Interviewer: The target is a bacterial MbtH protein, and the starting design is an 81-residue minibinder.

Target: MFDDDQATYVVVVNHEEQYSIWPAHRELPAGWRSDGTTGTRNECLDHIEQVWIDMRPLSLRRRMADAA

Starting binder: DELEEDEEEELYLVKNVGNYRVTIVARLNKKEKEIEIKAKIVKLDGDDDEDDEEEEEEVKEYLQYYKEAMKDAFKELLEEN

Structure prediction before any mutation:
Amino acid sequence: MFDDDQATYVVVVNHEEQYSIWPAHRELPAGWRSDGTTGTRNECLDHIEQVWIDMRPLSLRRRMADAA
Amino acid sequence: DELEEDEEEELYLVKNVGNYRVTIVARLNKKEKEIEIKAKIVKLDGDDDEDDEEEEEEVKEYLQYYKEAMKDAFKELLEEN
Repeated sequence: MFDDDQATYVVVVNHEEQYSIWPAHRELPAGWRSDGTTGTRNECLDHIEQVWIDMRPLSLRRRMADAA
Repeated sequence: DELEEDEEEELYLVKNVGNYRVTIVARLNKKEKEIEIKAKIVKLDGDDDEDDEEEEEEVKEYLQYYKEAMKDAFKELLEEN
């Protein structure tokens, strides 16, 4: 059980539908927004595992769908 | 040159992608204003099949896109004056 860090993180997502965790006390980087989830590092990582199923960025998925 | 803490901020992601587990650690060195990104790909299944190289190459490509996004995020942090 991981419990040696009580730092709070937020789950962030960009317009390519890529996810990361970010320290909750810091201003979000440009181009990324909170998805509304906060918690410990492990809680945020667990959330990302559940919602981010396809690691391909959106622009790559569009390119592959456009099979010219 | 002021004496400041050598505090590093890190982003951390561990995620399963198909038969692979990827670990990405991005660290911001505030003193040097540098970004270090390390990524590791580990095959979850112990089978050592050489044909898996094509699948691994695809995972590496996805990681490369992600690394660029992480660099961009940290670049915004480094641009404060």

How does the binder sit?

Designer: Its first strand, including Leu11, Tyr12 and Leu13, lies against target Ile21, Trp22, Leu45 and Ile48. Its helix runs past target Met55 and Pro57 to Pro29 and Ala30. All structures and binding outcomes here are computed predictions, with no measured affinities behind them.

Interviewer: The first round is Y12F+L13G. Binder Tyr12 rests on target Arg41 and Leu45, and binder Leu13 on target Ile48. Is predicted binding stronger or weaker?

Designer: Far weaker, so the starting design remains the baseline. No reliable pose emerges. Glycine removes a hydrophobic side chain and may loosen the strand, though the lost tyrosine hydroxyl could also matter.

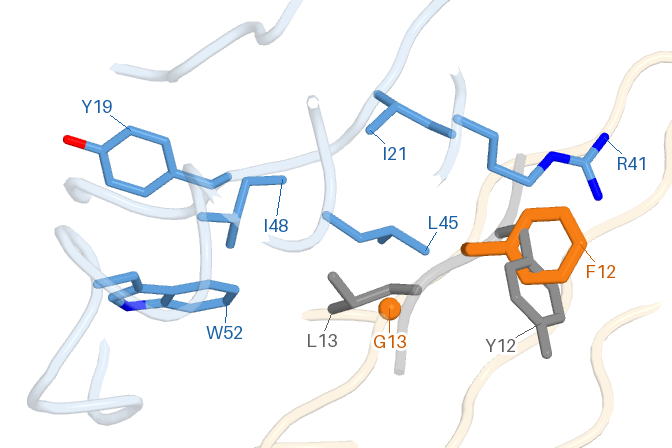
Y12F+L13G overlaid on the earlier pose near target Arg41, Leu45 and Ile48, with old side chains gray, new ones orange and target residues blue. Dashes in these pictures mark polar contacts in a single prediction; some don't hold up in repeat predictions, and the text doesn't count them.

Interviewer: Binder Glu8 is a loop residue with no lasting target contact. Does E8G improve predicted binding?

Designer: Yes, and it becomes the baseline. Glycine makes no steady contact either, but binder Glu9 gains target Trp22 and binder Leu11 gains target Ser20 and Trp32, while binder Leu77 leaves Trp22. A more flexible loop may let the strand settle.

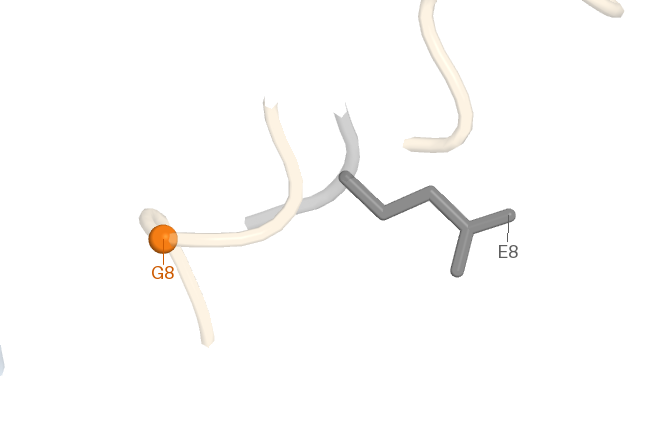
E8G, with the old binder overlaid on the new pose.

Interviewer: In E2F+F74L+L77Y, only binder Phe74 starts with a steady partner, target Trp22. Is this variant predicted to out-bind the baseline?

Designer: Yes, and all three substitutions carry forward. On the binder's helix, Leu74 keeps that partner, while Tyr77 lies against target Trp22, Glu27, Leu28 and Pro29 and hydrogen-bonds to the Glu27 backbone. Binder Phe2 stays unengaged. Tyrosine's ring and hydroxyl plausibly suit this patch, though its contribution isn't isolated.

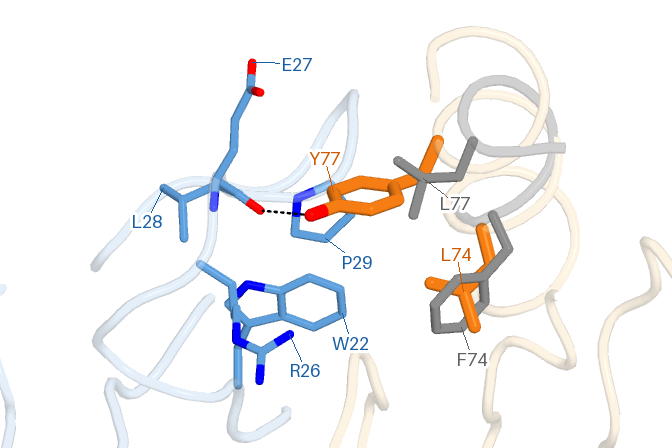
L77Y and F74L beside target Trp22, Glu27, Leu28 and Pro29.

Interviewer: Binder Asp6, in the loop, has no regular partner. With D6P, is the modelled hold any different?

Designer: Not really, so Asp6 stays. Proline finds no partner either, which may be why losing the charge and stiffening the backbone matter little.

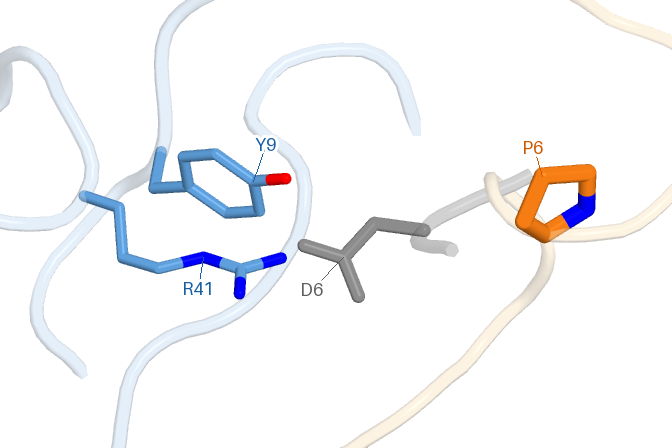
D6P with target Tyr9 and Arg41.

Interviewer: Binder Glu9 touches target Trp22 and forms a salt bridge with target Arg26. Does E9D reduce the predicted hold?

Designer: Yes, and it is dropped. Aspartate keeps both interactions, and binder Leu11 even gains target Pro29, so the contacts don't explain the decline.

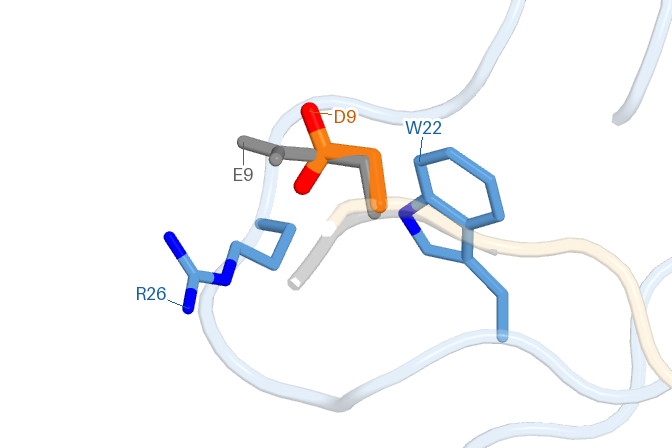
E9D beside target Trp22 and Arg26.

Interviewer: Evaluate L3A, at a binder loop position without steady target contact: is the predicted binder better, worse or equivalent?

Designer: Equivalent, and the baseline stands. Alanine is also unengaged, so there is probably little packing to lose.

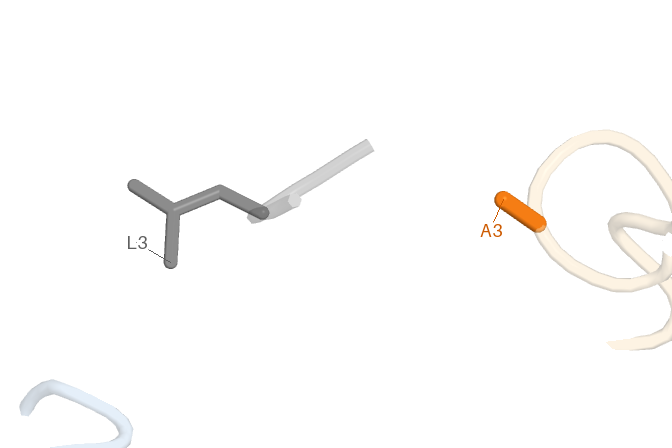
L3A, with the old binder overlaid on the new pose.

Interviewer: Next is Y12T+L13I+Y65Q. Binder Tyr12 makes backbone hydrogen bonds to target Ser20 and Ile21 and nestles against target Ile21, Arg41 and Leu45. Binder Leu13 meets target Ile48 and Trp52, and binder Tyr65 meets target Pro57 and Leu60. Stronger or weaker in prediction?

Designer: Far weaker, so none is kept. The pose shifts, binder Thr12 and Ile13 only graze the target, and binder Glu9 loses its salt bridge. Binder Gln65 keeps target Pro57 and hydrogen-bonds to target Gln18. Threonine and isoleucine generally suit strands, so the trouble may be side-chain fit, but the three effects can't be separated.

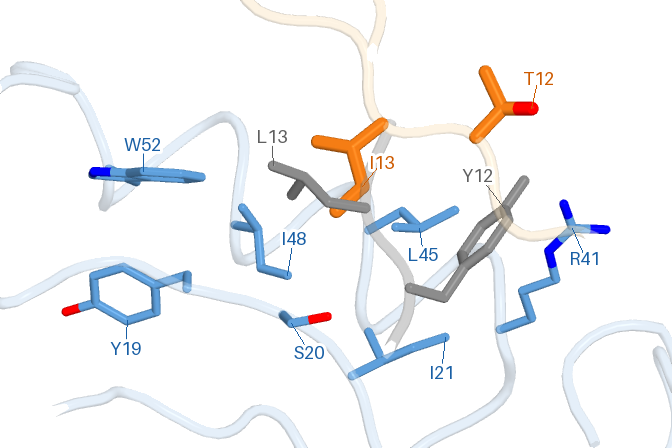
L13I and Y12T near target Ser20, Ile21, Leu45, Ile48 and Trp52.

Interviewer: Binder Leu11 sits among target Ser20, Trp22 and Trp32, and binder Glu76 touches target Ala30. Does L11R+E76L raise predicted binding?

Designer: No, it falls sharply, and the baseline stays. The variant has no dependable pose. Forcing charged arginine between two tryptophans at a snug leucine site is the likelier cause, although E76L may contribute.

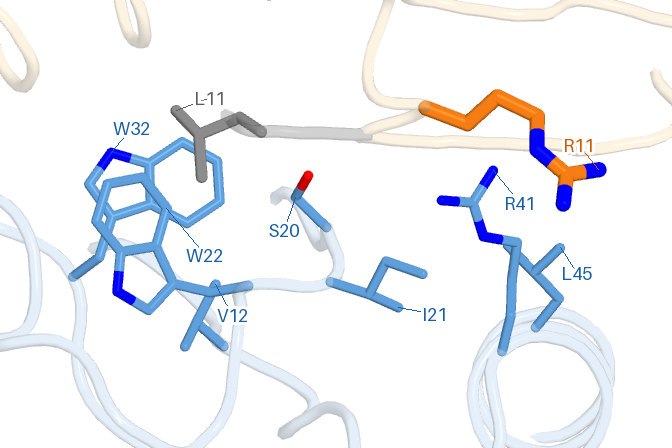
L11R overlaid on the earlier pose near target Ser20, Trp22 and Trp32.

Interviewer: D1S changes the binder's first residue, which has no stable contact. Can it out-bind the baseline in prediction?

Designer: It can, and it is adopted. Serine has no stable contact either, and binder Glu7 loses a backbone hydrogen bond to target Arg26. Neither observation accounts for the gain.

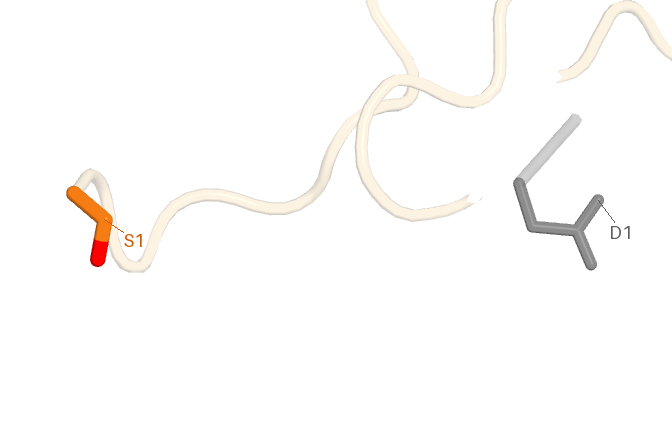
D1S, with the old binder overlaid on the new pose.

Interviewer: Binder Glu10 forms a salt bridge with target Arg41, and binder Tyr62 covers target Met55, Arg56 and Leu60. Does E10Q+Y62S change the modelled hold?

Designer: Yes, it holds better and becomes the baseline. Binder Gln10 merely brushes target Ile21, Trp22 and Pro23, and binder Ser62 retains only target Met55. A smaller residue might let the helix seat more easily, but the contacts offer no clear reason, and neither substitution can take sole credit.

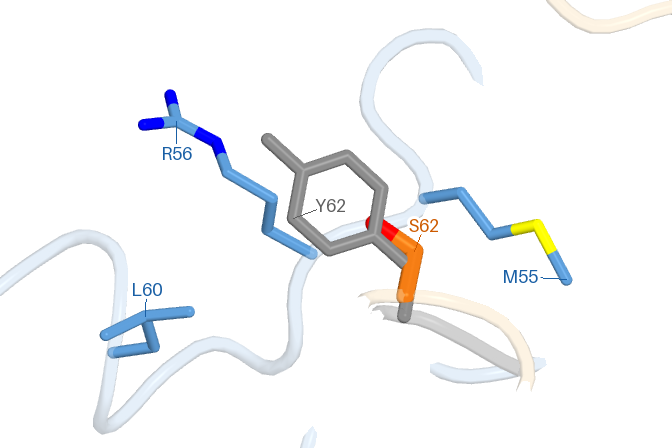
Y62S beside target Met55, Arg56 and Leu60.

Interviewer: Now Q10E+Y65V+Y66L. Binder Gln10 has those faint contacts, and binder Tyr65 lies on target Pro57 and Leu60. Binder Tyr66 contacts target Gln18, Tyr19, Trp52 and Met55, hydrogen-bonding to the target's Ser20 and Tyr19 backbone. Is the predicted hold reduced?

Designer: Yes, so the variant is set aside. Binder Glu10 regains its salt bridge, but binder Val65 reaches only target Pro57, and binder Leu66 meets target Gln18 and Trp32 without hydrogen bonds. Shrinking neighboring aromatics together may thin the helix's packing, or reversing E10Q may hurt.

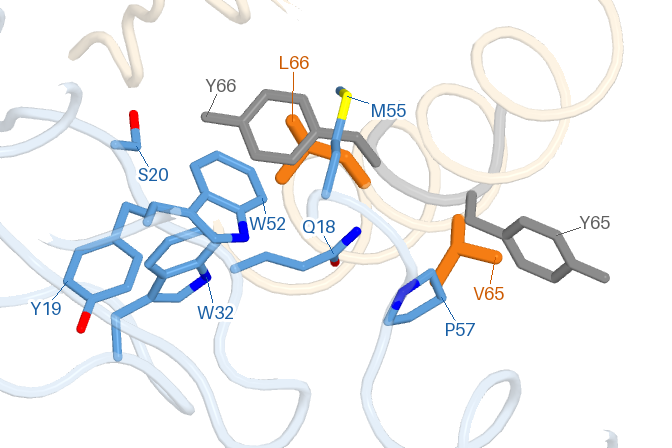
Y66L and Y65V near target Gln18, Trp32, Trp52, Met55 and Pro57.

Interviewer: Binder Ala69, on the helix, lightly touches target Asn14, Gln18 and Trp32. Is A69N predicted to be better, worse or equivalent?

Designer: Worse, so alanine stays. Asparagine adds a hydrogen bond to target Gln18, which may not repay the cost of fitting a larger polar group there and stripping away its water.

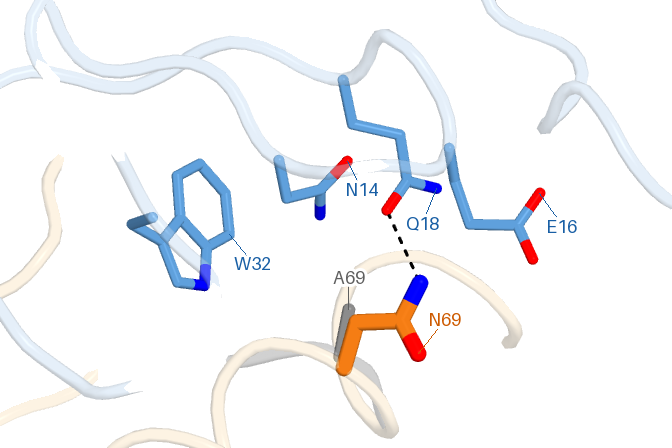
A69N beside target Asn14, Gln18 and Trp32.

Interviewer: Binder Glu9 now leans on target Trp22 and Arg26, still with its salt bridge. Is predicted binding stronger or weaker with E9A?

Designer: Neither; it is about equal, and Glu9 remains. Alanine keeps only target Trp22, and binder Tyr77 loses its packing against target Glu27. The salt bridge seems dispensable, since alanine ties without it while aspartate falls short with it.

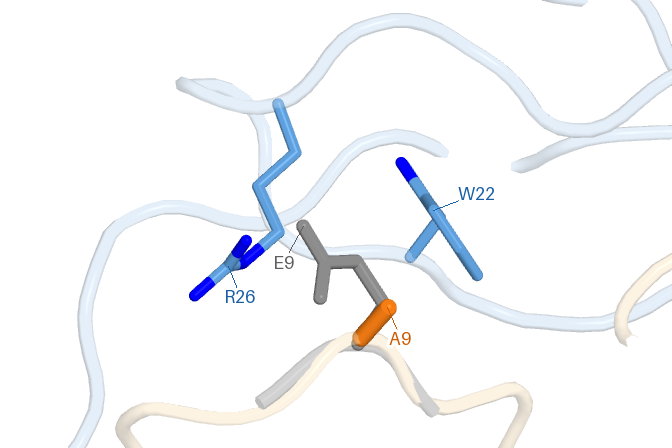
E9A beside target Trp22 and Arg26.

Interviewer: Binder Lys15, on the first strand, lies along target Glu49 and Trp52, forming a salt bridge with the former and a hydrogen bond to the latter's backbone. Does K15Q improve predicted binding?

Designer: No, it is far worse, and lysine stays. Glutamine keeps the hydrogen bond but loses the packing and salt bridge, and binder Asn16 loses its backbone bond to target Glu49. This lone substitution suggests that lysine's charge and reach secure this end of the strand.

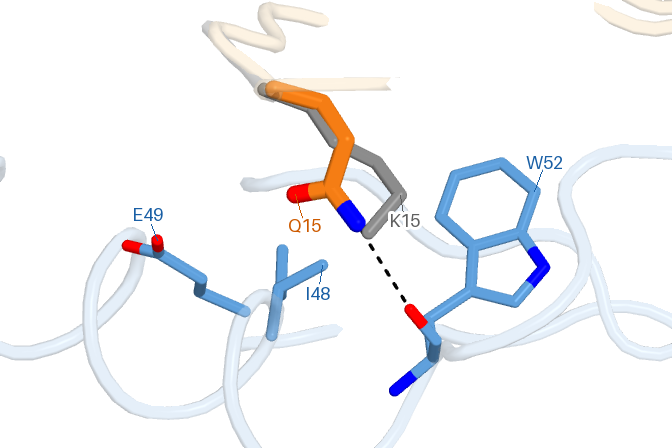
K15Q near target Ile48, Glu49 and Trp52.

Interviewer: Consider L3A+L28V+A69N. Binder Leu3 now grazes target Arg41, binder Leu28 on the second strand has no steady partner, and binder Ala69 skims target Asn14, Gln18 and Trp32. Is it expected to out-bind the baseline?

Designer: No, it falls short and is discarded. Binder Ala3 and Val28 are unengaged, while binder Asn69 again hydrogen-bonds to target Gln18. A69N is the likeliest cause, given its result alone and the earlier tie for L3A.

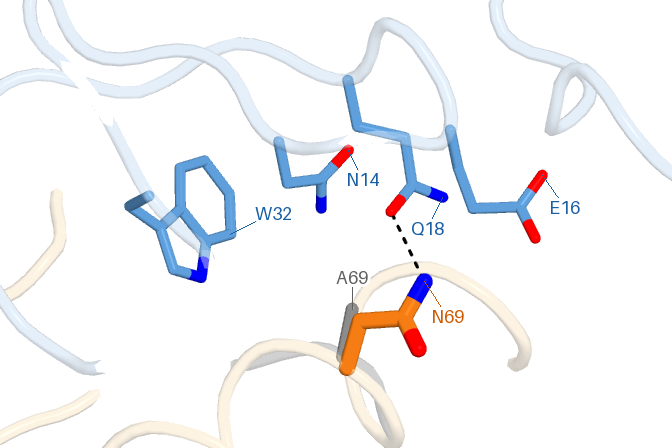
A69N with target Asn14, Glu16, Gln18 and Trp32.

Interviewer: In Y66L+K75L+N81Q, binder Tyr66 starts with its hydrogen bonds and its packing against target Gln18, Tyr19, Trp52 and Met55. Binder Lys75 and Asn81 have no regular partners. Does the modelled hold differ?

Designer: Yes, it improves, making this the baseline. Binder Leu66 gives up the hydrogen bonds but keeps target Gln18, Trp52 and Met55, and binder Leu11 gains target Pro29. The other two new residues stay unengaged. Leucine may suffice when binder Tyr65 remains beside it, but Y66L appears in both a gain and a loss, so its own effect is unresolved.

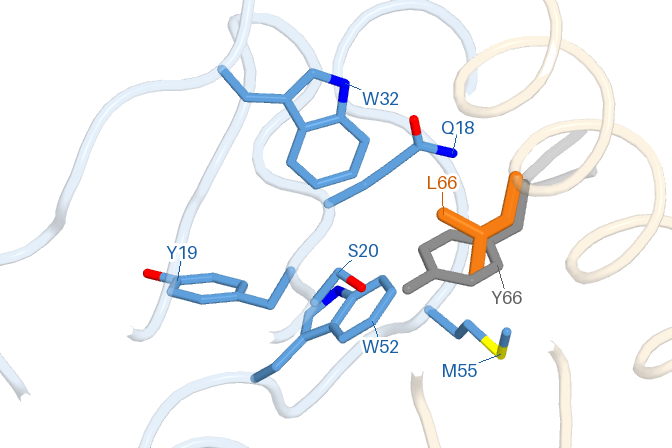
Y66L beside target Gln18, Tyr19, Trp52 and Met55.

Interviewer: Binder Glu5 brushes target Arg41, and binder Leu63 brushes target Met55. Binder Tyr12 still has its backbone bonds and its seat on target Ile21, Arg41 and Leu45. Does E5K+Y12H+L63I reduce the predicted hold?

Designer: Yes, greatly, and the baseline stands. The pose moves, leaving binder His12 just grazing target Arg41. Binder Lys5 has no steady contact, and binder Ile63 remains marginal. The smaller, more polar histidine probably fills the tyrosine's site poorly, though it isn't tested alone.

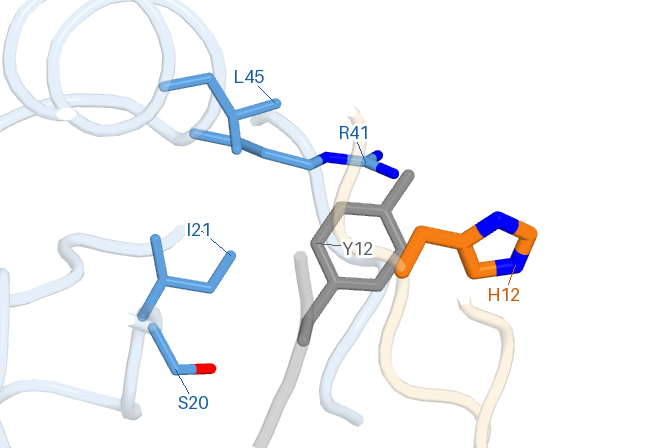
Y12H near target Ser20, Ile21, Arg41 and Leu45.

Interviewer: Binder Val14, on the first strand, has only glancing contact with target Leu45 and Glu49. Is V14L better, worse or equivalent in prediction?

Designer: Equivalent, so valine stays. Leucine makes the same faint contacts, suggesting that its extra bulk finds nothing to fill.

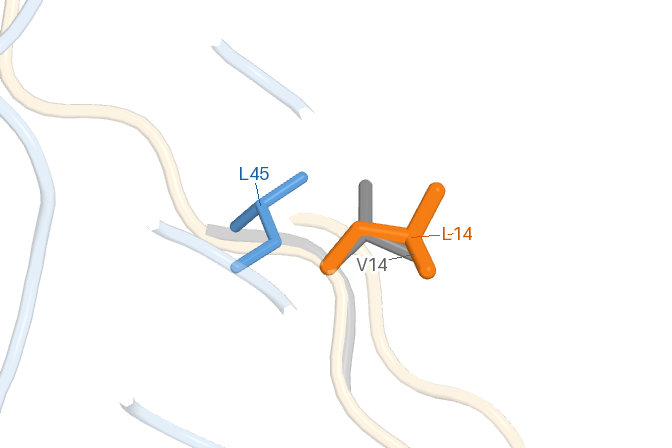
V14L beside target Leu45.

Interviewer: Which design comes out best overall?

Designer: The one carrying D1S+E2F+E8G+E10Q+Y62S+Y66L+F74L+K75L+L77Y+N81Q. It is predicted to bind far better than the start, with a confidently modelled interface.

Final binder: SFLEEDEGEQLYLVKNVGNYRVTIVARLNKKEKEIEIKAKIVKLDGDDDEDDEEEEEEVKESLQYLKEAMKDALLEYLEEQ

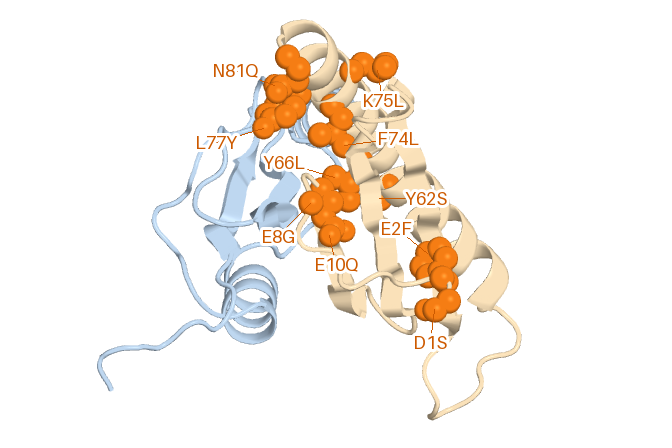
The final complex, with the target pale blue, the binder pale orange and side chains that differ from the start as orange spheres.

Interviewer: What does this target want from a binder?

Designer: The predictions favor a strand that pairs with the backbone of target Ile21 and presents well-fitted side chains. That means leucine at binder position 11 against target Trp22 and Trp32, tyrosine at 12 against target Arg41 and Leu45, leucine at 13 against target Ile48 and Trp52, and lysine at 15 for target Glu49. Only the lysine is tested in isolation.

On the binder's helix, they favor tyrosine at 65 over target Pro57 and Leu60, a hydrophobic residue at 66 for target Trp52 and Met55, and a small alanine at 69. Leucine at 74 with tyrosine at 77 suits the patch around target Trp22, and serine is enough at 62. Ahead of the strand, they favor glycine at 8.

They disfavor asparagine at binder position 69, aspartate at 9 and glutamine at 15, and every combination that alters 11, 12 or 13 fares far worse. Preserving the strand's fit appears to matter more than adding a hydrogen bond or salt bridge.